The target is a ParB/Sulfiredoxin domain-containing protein from Bacteroidota; the sequence shown may be one domain of it. The binder is a nanobody. Every structure and binding effect here is computed, not measured: plausible, but only a prediction.

Target sequence: MKLQKANSEIFEKRINYYKEKSLTELQSIIPKWAYDSNSDRILDTTLHPSAEEYFIFLVETKKLIQISELHEVNPDILFTGDKLNDGRVATILHRWDNNQFIDPPTVEIFDRDKSKLCFSDGRHRSKTNYLLGHKKMPIAIHRTQIKNISKLLELTPV
Starting binder: QVQLVESGGGLVQAGGSLRLSCAASESLSDRYSMGWFRQAPGPEREFVATITGYRGIRYYRNSVKGRFTISRDNAKNTVYLQMNNMKPEDTAVYYCAADSGGEATLVEFYRYWGQGTQVTVSS

Backbone model:
Amino acid sequence: MKLQKANSEIFEKRINYYKEKSLTELQSIIPKWAYDSNSDRILDTTLHPSAEEYFIFLVETKKLIQISELHEVNPDILFTGDKLNDGRVATILHRWDNNQFIDPPTVEIFDRDKSKLCFSDGRHRSKTNYLLGHKKMPIAIHRTQIKNISKLLELTPV
Amino acid sequence: QVQLVESGGGLVQAGGSLRLSCAASESLSDRYSMGWFRQAPGPEREFVATITGYRGIRYYRNSVKGRFTISRDNAKNTVYLQMNNMKPEDTAVYYCAADSGGEATLVEFYRYWGQGTQVTVSS
Repeated sequence: MKLQKANSEIFEKRINYYKEKSLTELQSIIPKWAYDSNSDRILDTTLHPSAEEYFIFLVETKKLIQISELHEVNPDILFTGDKLNDGRVATILHRWDNNQFIDPPTVEIFDRDKSKLCFSDGRHRSKTNYLLGHKKMPIAIHRTQIKNISKLLELTPV
Repeated sequence: QVQLVESGGGLVQAGGSLRLSCAASESLSDRYSMGWFRQAPGPEREFVATITGYRGIRYYRNSVKGRFTISRDNAKNTVYLQMNNMKPEDTAVYYCAADSGGEATLVEFYRYWGQGTQVTVSS
């Protein structure tokens, strides 16, 4: 059995489970972000001499979404009917619902429009956090971009 | 249809090193993550290390950080995992994965998978 087929079946199961929940039920799912030592997953933000340095900041979720290029990810609709989008959203909900941590999104200045941000990683978890009404979220920013991003978005060190 | 081919697995003594390679059959977008997951006897494949396409941002499972290093050669469509100071708990089938759609560490998001290569660390 191919691994891609097994993942598709997992998506379908999770979509069916979370699509039937009320907004109130979904909003009771609390995001769990992996940015401290109690997580199985670590962004490469350590002081390793050869690594780029990333720092974690808390930001206002709404502002982050408003100024970010999300491409095909629709920030206004949680479950769009697209199986890949819906499966990703449902999987984020499943992990948080089951006390599992997910890395903070990684954010940078959008090359094509420097008044905007974009995600190297984390568009779906950011959209999910926003649509569930969670006002703050962590993001990871490379040290060389902190000054420029701080002009667009208030950054609170963690 | 992208094919991923792993190589470099085998038997190594505790404290030893191995280097895994994963070659993709065609160029993947520099927006897509690639990396390694592993499965020991048990129900689930676990995240090991992934690298994003554009900036080369690297993510590591906490238990391998400092011992494993992921790297990517885009000209060769290949990702590497250098595994140093290996421990018996690193014993698993290691799978290469690609194209997570912008989610670097979540196993369920990866579209393309290799066949796996066995890594065994003897004590």

Numbering runs sequentially along each chain. In the starting model, the binder's second and third CDR loops do most of the work. In CDR2, R55 forms a salt bridge with target E108, and Y59 hydrogen-bonds to target T106. In CDR3, E103 pairs with target R125, E108 pairs with target R14 and R95, and F109 packs against target F11, R88, T91 and I92. Binder framework residues R45, Y95 and W113 lean on target L3.

Each round makes two mutations in the best design so far and asks how the predicted binding responds.

**Round 1: positions 59 and 110**

Q: Is Y59W/Y110N harmful or helpful to the complex with the target?

A: Harmful, by a large predicted margin, so the starting design stays. Binder Y59 had hydrogen-bonded to target T106, while Y110 only grazed target N7. With both changed, the model finds no reliable arrangement for either residue. The bulkier tryptophan may not fit, but the pair can't be separated.

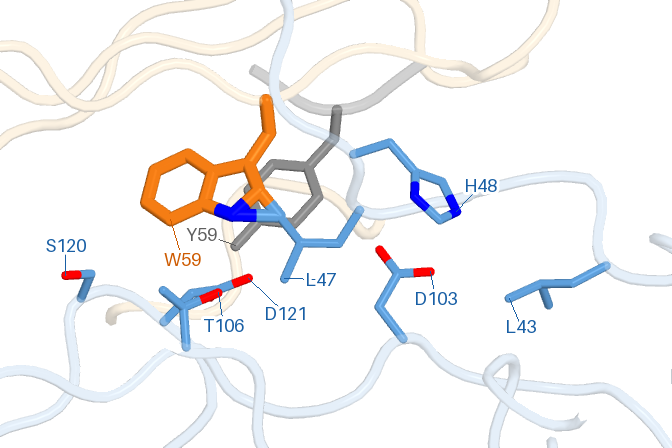
Y59W in close-up, with the old side chain gray, the new one orange, and target residues including H48, D103 and T106 in blue. Here and below, any dashes link polar atoms that lie close in one sampled model; a bond that most other predictions lack is treated as absent in the text.

**Round 2: positions 59 and 100**

Q: Does Y59F/S100N reduce binding to the target?

A: No, predicted binding holds, though without a gain, so the starting design remains the best so far. F59 gives up the hydrogen bond to target T106 and packs on target H48 instead, which may roughly balance the loss. S100 had only brushed target R88, and N100 makes no lasting contact.

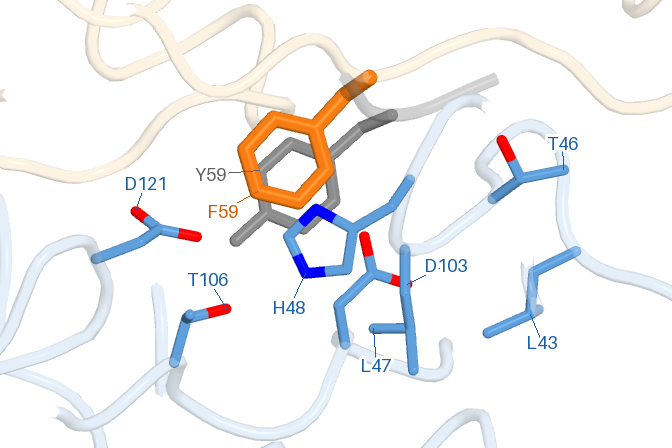
Y59F in close-up, near target L47, H48, D103 and T106.

**Round 3: positions 58 and 106**

Q: What does R58F/L106I do to the binder's affinity for the target?

A: It raises it, by prediction, and both mutations carry forward. R58 had little more than touched target S50; F58 packs on target H48 and P49, and an aromatic ring plausibly suits that surface better. I106 touches target R95 and I102 more lightly than L106 did, while binder A104 now packs on target D121. The gain belongs to the pair.

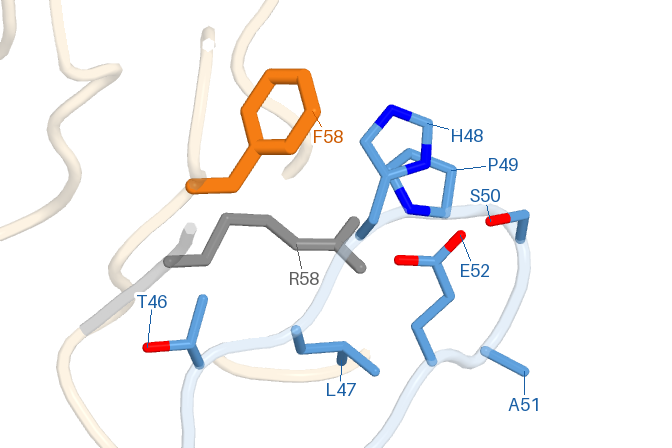
R58F in close-up, near target H48, P49 and S50.

**Round 4: positions 59 and 106**

Q: Is Y59P/I106V harmful or helpful to the complex?

A: Harmful, and predicted to be severely so; the Round 3 design stays. P59 keeps no lasting contact where Y59 had bonded to target T106, probably because proline has no aromatic ring to offer. V106 does pack on target F11, but the whole pose shifts, and binder E108 and F109 lose packing on target T91 and I92.

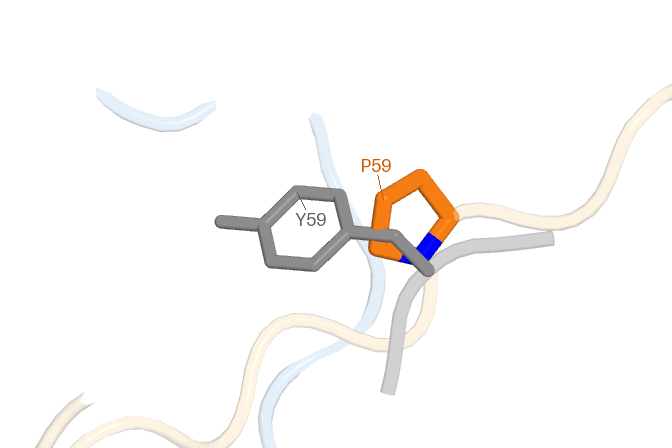
Y59P, with the old binder laid onto the new pose; no target residue is close enough to be drawn.

**Round 5: positions 59 and 107**

Q: Does Y59D/V107W reduce binding to the target?

A: Yes, it is predicted to reduce it greatly, and the best design so far is unchanged. Y59's hydrogen bond to target T106 and V107's faint contacts with target N7 and R95 give way to a model too uncertain to read. One likely factor is that D59 puts a small charged group where a large aromatic one sat.

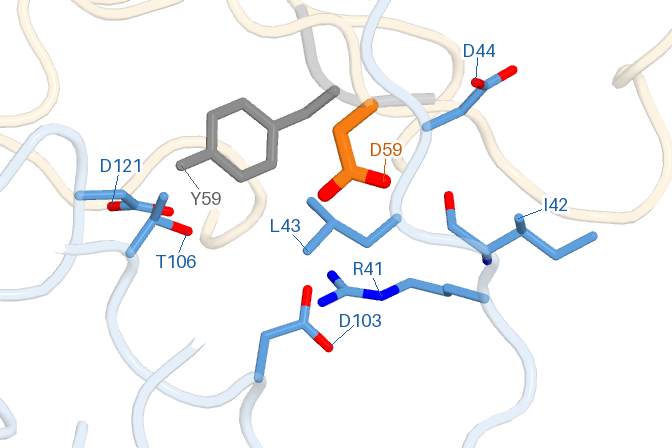
Y59D in close-up, near target L43, D44, D103 and D121.

**Round 6: positions 59 and 102**

Q: What does Y59L/G102K do to the binder's affinity for the target?

A: It lowers it sharply in the prediction, so neither mutation is kept. K102 actually gains contacts, packing on target S120 and hydrogen-bonding to the backbone of target F119. L59, however, only skims target L47, and leucine lacks the ring that tyrosine and phenylalanine share, which may matter here. The contacts alone don't account for so large a drop.

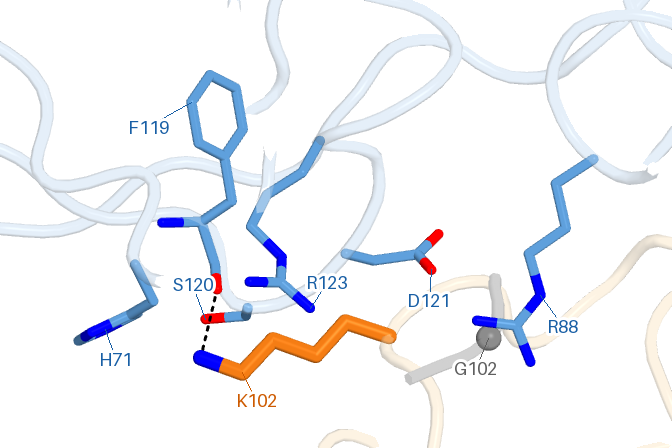
G102K in close-up, near target F119, S120 and D121.

**Round 7: positions 100 and 111**

Q: Is S100D/R111Q harmful or helpful to the complex?

A: Helpful, according to the prediction, and both mutations join the best design so far. Binder R111 packed on target L84 but sat close to target R88, which is also positive. Q111 keeps the L84 contact, adds target L3 and carries no charge, so relief of that repulsion is a reasonable guess. Position 100 has no lasting contact before or after, so its share is unclear.

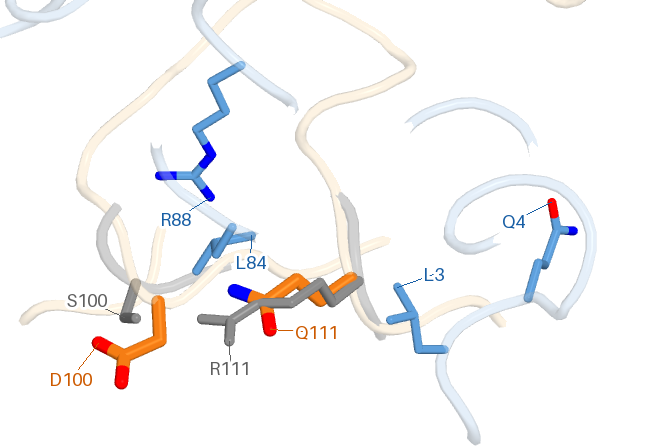
S100D and R111Q in close-up, near target L3, L84 and R88.

**Round 8: positions 57 and 58**

Q: Does I57Y/F58R reduce binding to the target?

A: Yes, predicted binding falls, and the Round 7 design stays. Y57 gains a good deal, packing on target Y54, E108 and S120 and hydrogen-bonding to E108. R58, though, loses F58's packing on target H48 and its backbone pairing there, keeping only P49. Losing the aromatic ring at 58 may outweigh the gains at 57.

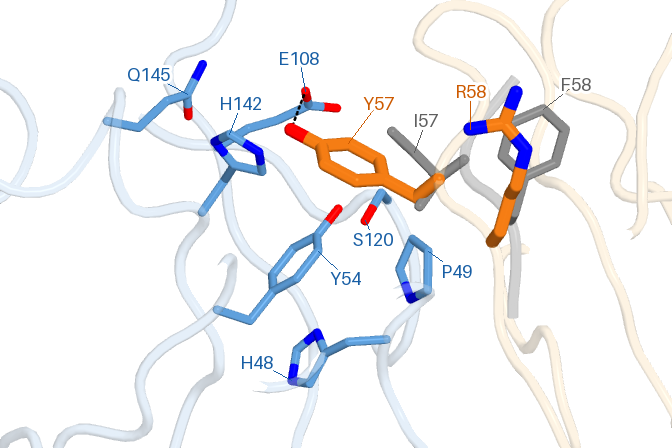
I57Y and F58R in close-up, near target H48, P49, Y54 and E108.

**Round 9: positions 101 and 109**

Q: What does G101Q/F109L do to the binder's affinity for the target?

A: It lowers it by a wide predicted margin; the best design so far stands. G101's backbone hydrogen bond to target R123 disappears, and Q101 packs on target R88 instead. L109 still packs on R88 and T91 and adds F11, but loses I92 and the backbone hydrogen bond to R88. A side chain may simply crowd the spot glycine left open.

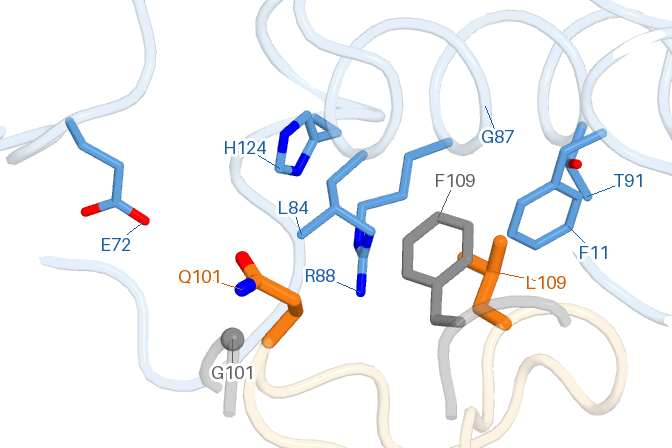
G101Q and F109L in close-up, near target F11, R88 and T91.

**Round 10: positions 105 and 108**

Q: Is T105N/E108D harmful or helpful to the complex?

A: Harmful, in the model's estimate, and the best design so far is kept. N105 keeps the hydrogen bond to target D103 but loses packing on target T45. Binder E108 had paired with both R14 and R95 of the target; D108 pairs only with R14, perhaps because its side chain is shorter.

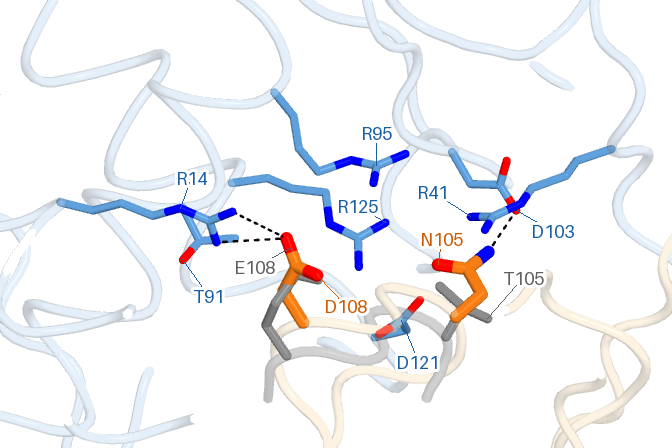
T105N and E108D in close-up, near target R14, R95 and D103.

**Round 11: positions 108 and 112**

Q: Does E108W/Y112L reduce binding to the target?

A: Yes, it is predicted to reduce it heavily, so both mutations are dropped. Tryptophan has no negative charge to pair with target R14 and R95, a likely part of the problem. Y112 had made only passing contact with the target's first three residues. The new model is too unsure to show where either side chain goes.

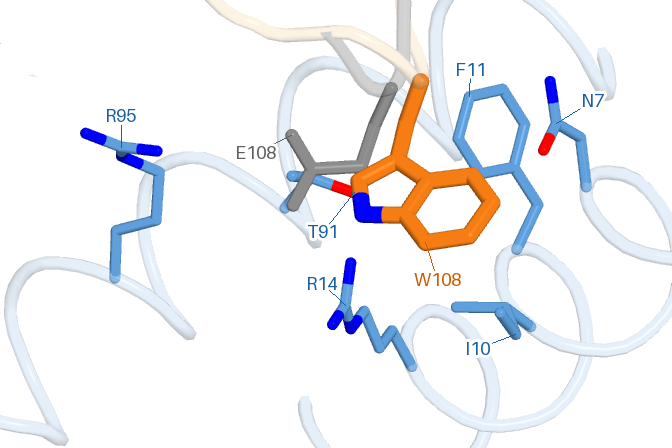
E108W in close-up, near target F11, R14, T91 and R95.

**Round 12: positions 57 and 109**

Q: What does I57Y/F109G do to the binder's affinity for the target?

A: It raises it, the prediction says, and both mutations carry forward. Y57 packs on target Y54 and T106. G109 gives up F109's packing on R88, T91 and I92 but keeps its backbone hydrogen bond to R88. The pose shifts: binder R55 loses its salt bridge with target E108, while binder D30 pairs with target R112 and R31 with target E72. Those new charge pairs may help offset the losses, but neither mutation can claim the gain alone.

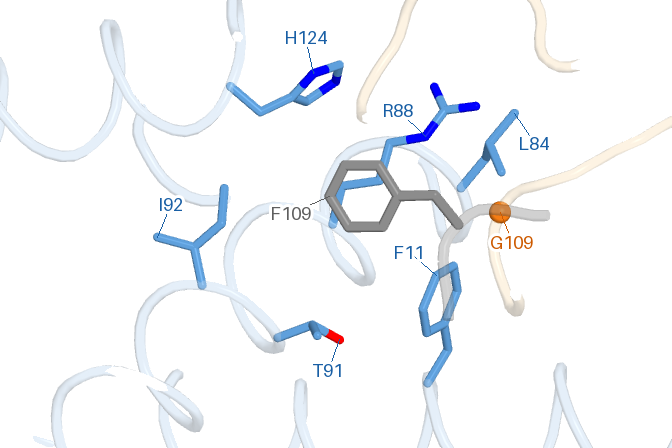
F109G in close-up, near target R88, T91 and I92.

**Round 13: positions 54 and 101**

Q: Is Y54T/G101I harmful or helpful to the complex?

A: Harmful, with a large predicted loss, and the Round 12 design stays. Binder Y54 had hydrogen-bonded to target H71 and packed on E108, C118, F119 and S120; the much smaller T54 just reaches E108, a likely cost. I101 keeps the backbone hydrogen bond to target R123 and packs on E72 and R88.

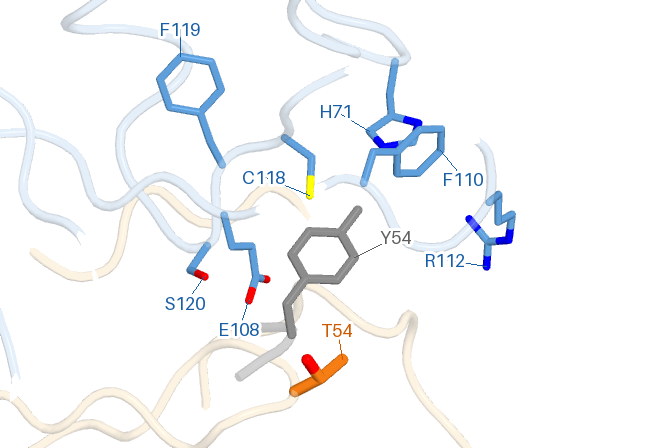
Y54T in close-up, near target H71, E108, C118 and F119.

**Round 14: positions 54 and 58**

Q: Does Y54T/F58R reduce binding to the target?

A: Yes, and strongly, by prediction; the best design so far is unchanged. T54 and R58 both end up without lasting contact, so two aromatic anchors are probably missed at once. Binder R55 regains its salt bridge with target E108, but D30 loses its pairing with target R112.

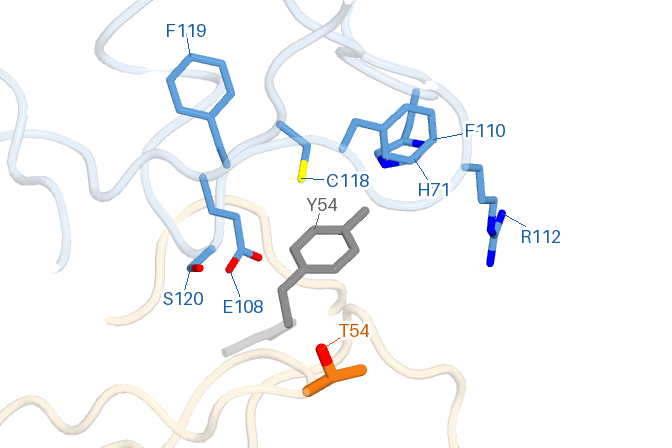
Y54T alongside F58R, near target H71, E108, F119 and S120.

**Round 15: positions 54 and 55**

Q: What does Y54T/R55G do to the binder's affinity for the target?

A: It lowers it greatly in the computed ranking, so the Round 12 design remains. R55 had packed on target H142 and Q145 and made a backbone hydrogen bond to E108. Neither T54 nor G55 holds any lasting contact, plausibly because both side chains are too small to replace what was there.

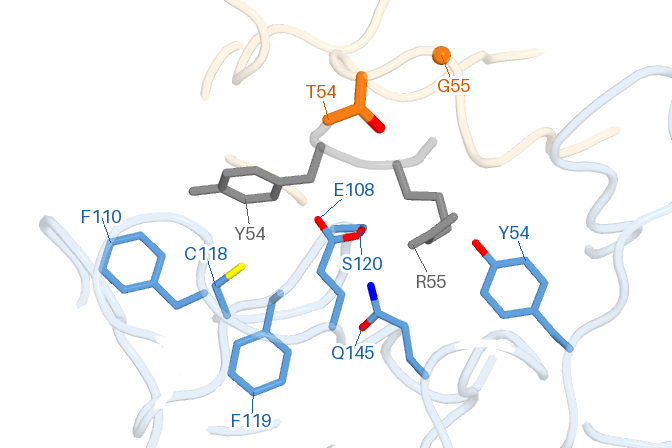
Y54T and R55G in close-up, near target E108, F119 and Q145.

**Round 16: positions 58 and 101**

Q: Is F58R/G101I harmful or helpful to the complex?

A: Harmful, and the predicted drop is large; neither mutation is kept. F58 had packed on target H48, and G101 had made its backbone hydrogen bond to target R123. The new arrangement can't be trusted in detail, but trading a ring for a charged chain at 58 is a plausible contributor.

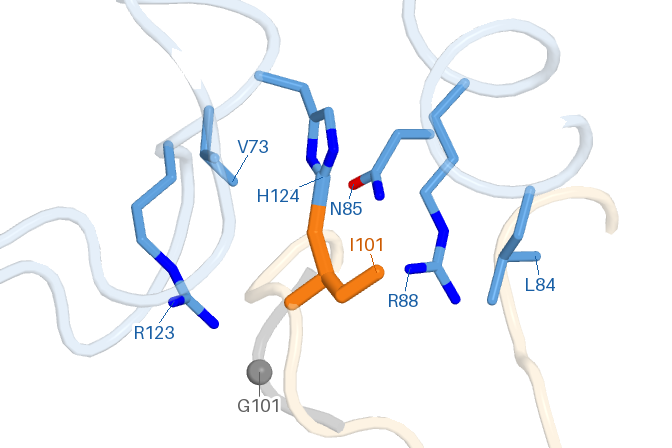
G101I in close-up, near target L84, R88 and R123.

**Round 17: positions 100 and 106**

Q: Does D100E/I106R reduce binding to the target?

A: Yes, predicted binding drops steeply, and the best design so far holds. I106 had packed on target F11, R88 and T91, and a positive arginine beside R88 is likely unwelcome. E100 keeps the charge of D100, which had paired with R88, but no dependable position emerges for either new residue.

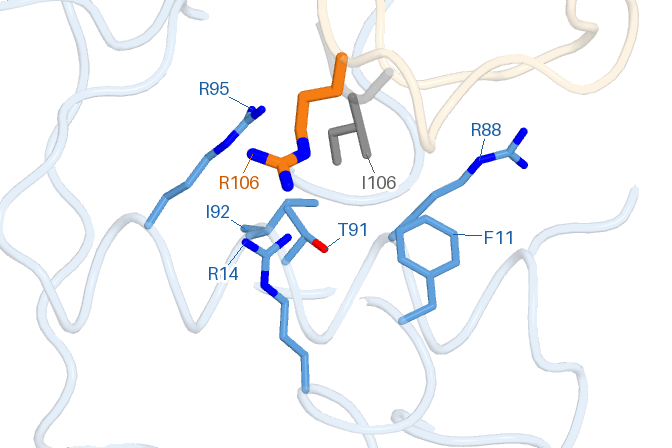
I106R, laid onto the earlier design's pose, near target F11, R88 and T91.

**The final design**

The best design overall is the one from Round 12, predicted to bind far better than the start. It carries R58F, L106I, S100D, R111Q, I57Y and F109G.

Final binder: QVQLVESGGGLVQAGGSLRLSCAASESLSDRYSMGWFRQAPGPEREFVATITGYRGYFYYRNSVKGRFTISRDNAKNTVYLQMNNMKPEDTAVYYCAADDGGEATIVEGYQYWGQGTQVTVSS

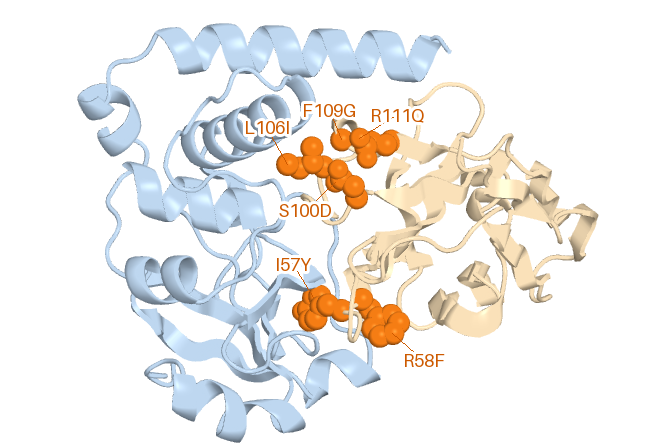
The whole final complex, with the target pale blue, the binder pale orange, and the side chains that differ from the start as orange spheres.

**What this target wants from a binder**

Since mutations came in pairs, these are leanings of the predictions, not proofs.

They favor aromatic side chains in CDR2. Keep Y54, which reaches target H71, E108 and F119: every pair containing Y54T falls far behind. Keep F58 against target H48, and avoid arginine there. At 59, tyrosine or phenylalanine looks safe; tryptophan, proline, aspartate and leucine all appear in heavily losing pairs. Y57 appears in one losing pair and one winning pair, so its value seems to depend on its partner.

In CDR3, they favor a negative charge at 108 facing target R14, with glutamate ahead of aspartate and tryptophan a poor swap. Keep E103 for target R125. Position 106 wants a greasy, uncharged side chain such as isoleucine. Near target R88, prefer neutral Q111 to arginine; D100 pairs with R88 in the final model.

Leave 101 as glycine, since both replacements sit in far weaker pairs. Glycine at 109 is favored only as part of its winning pair. Above all, avoid trading CDR2's aromatic rings for small or charged groups, or placing positive charge beside target R88.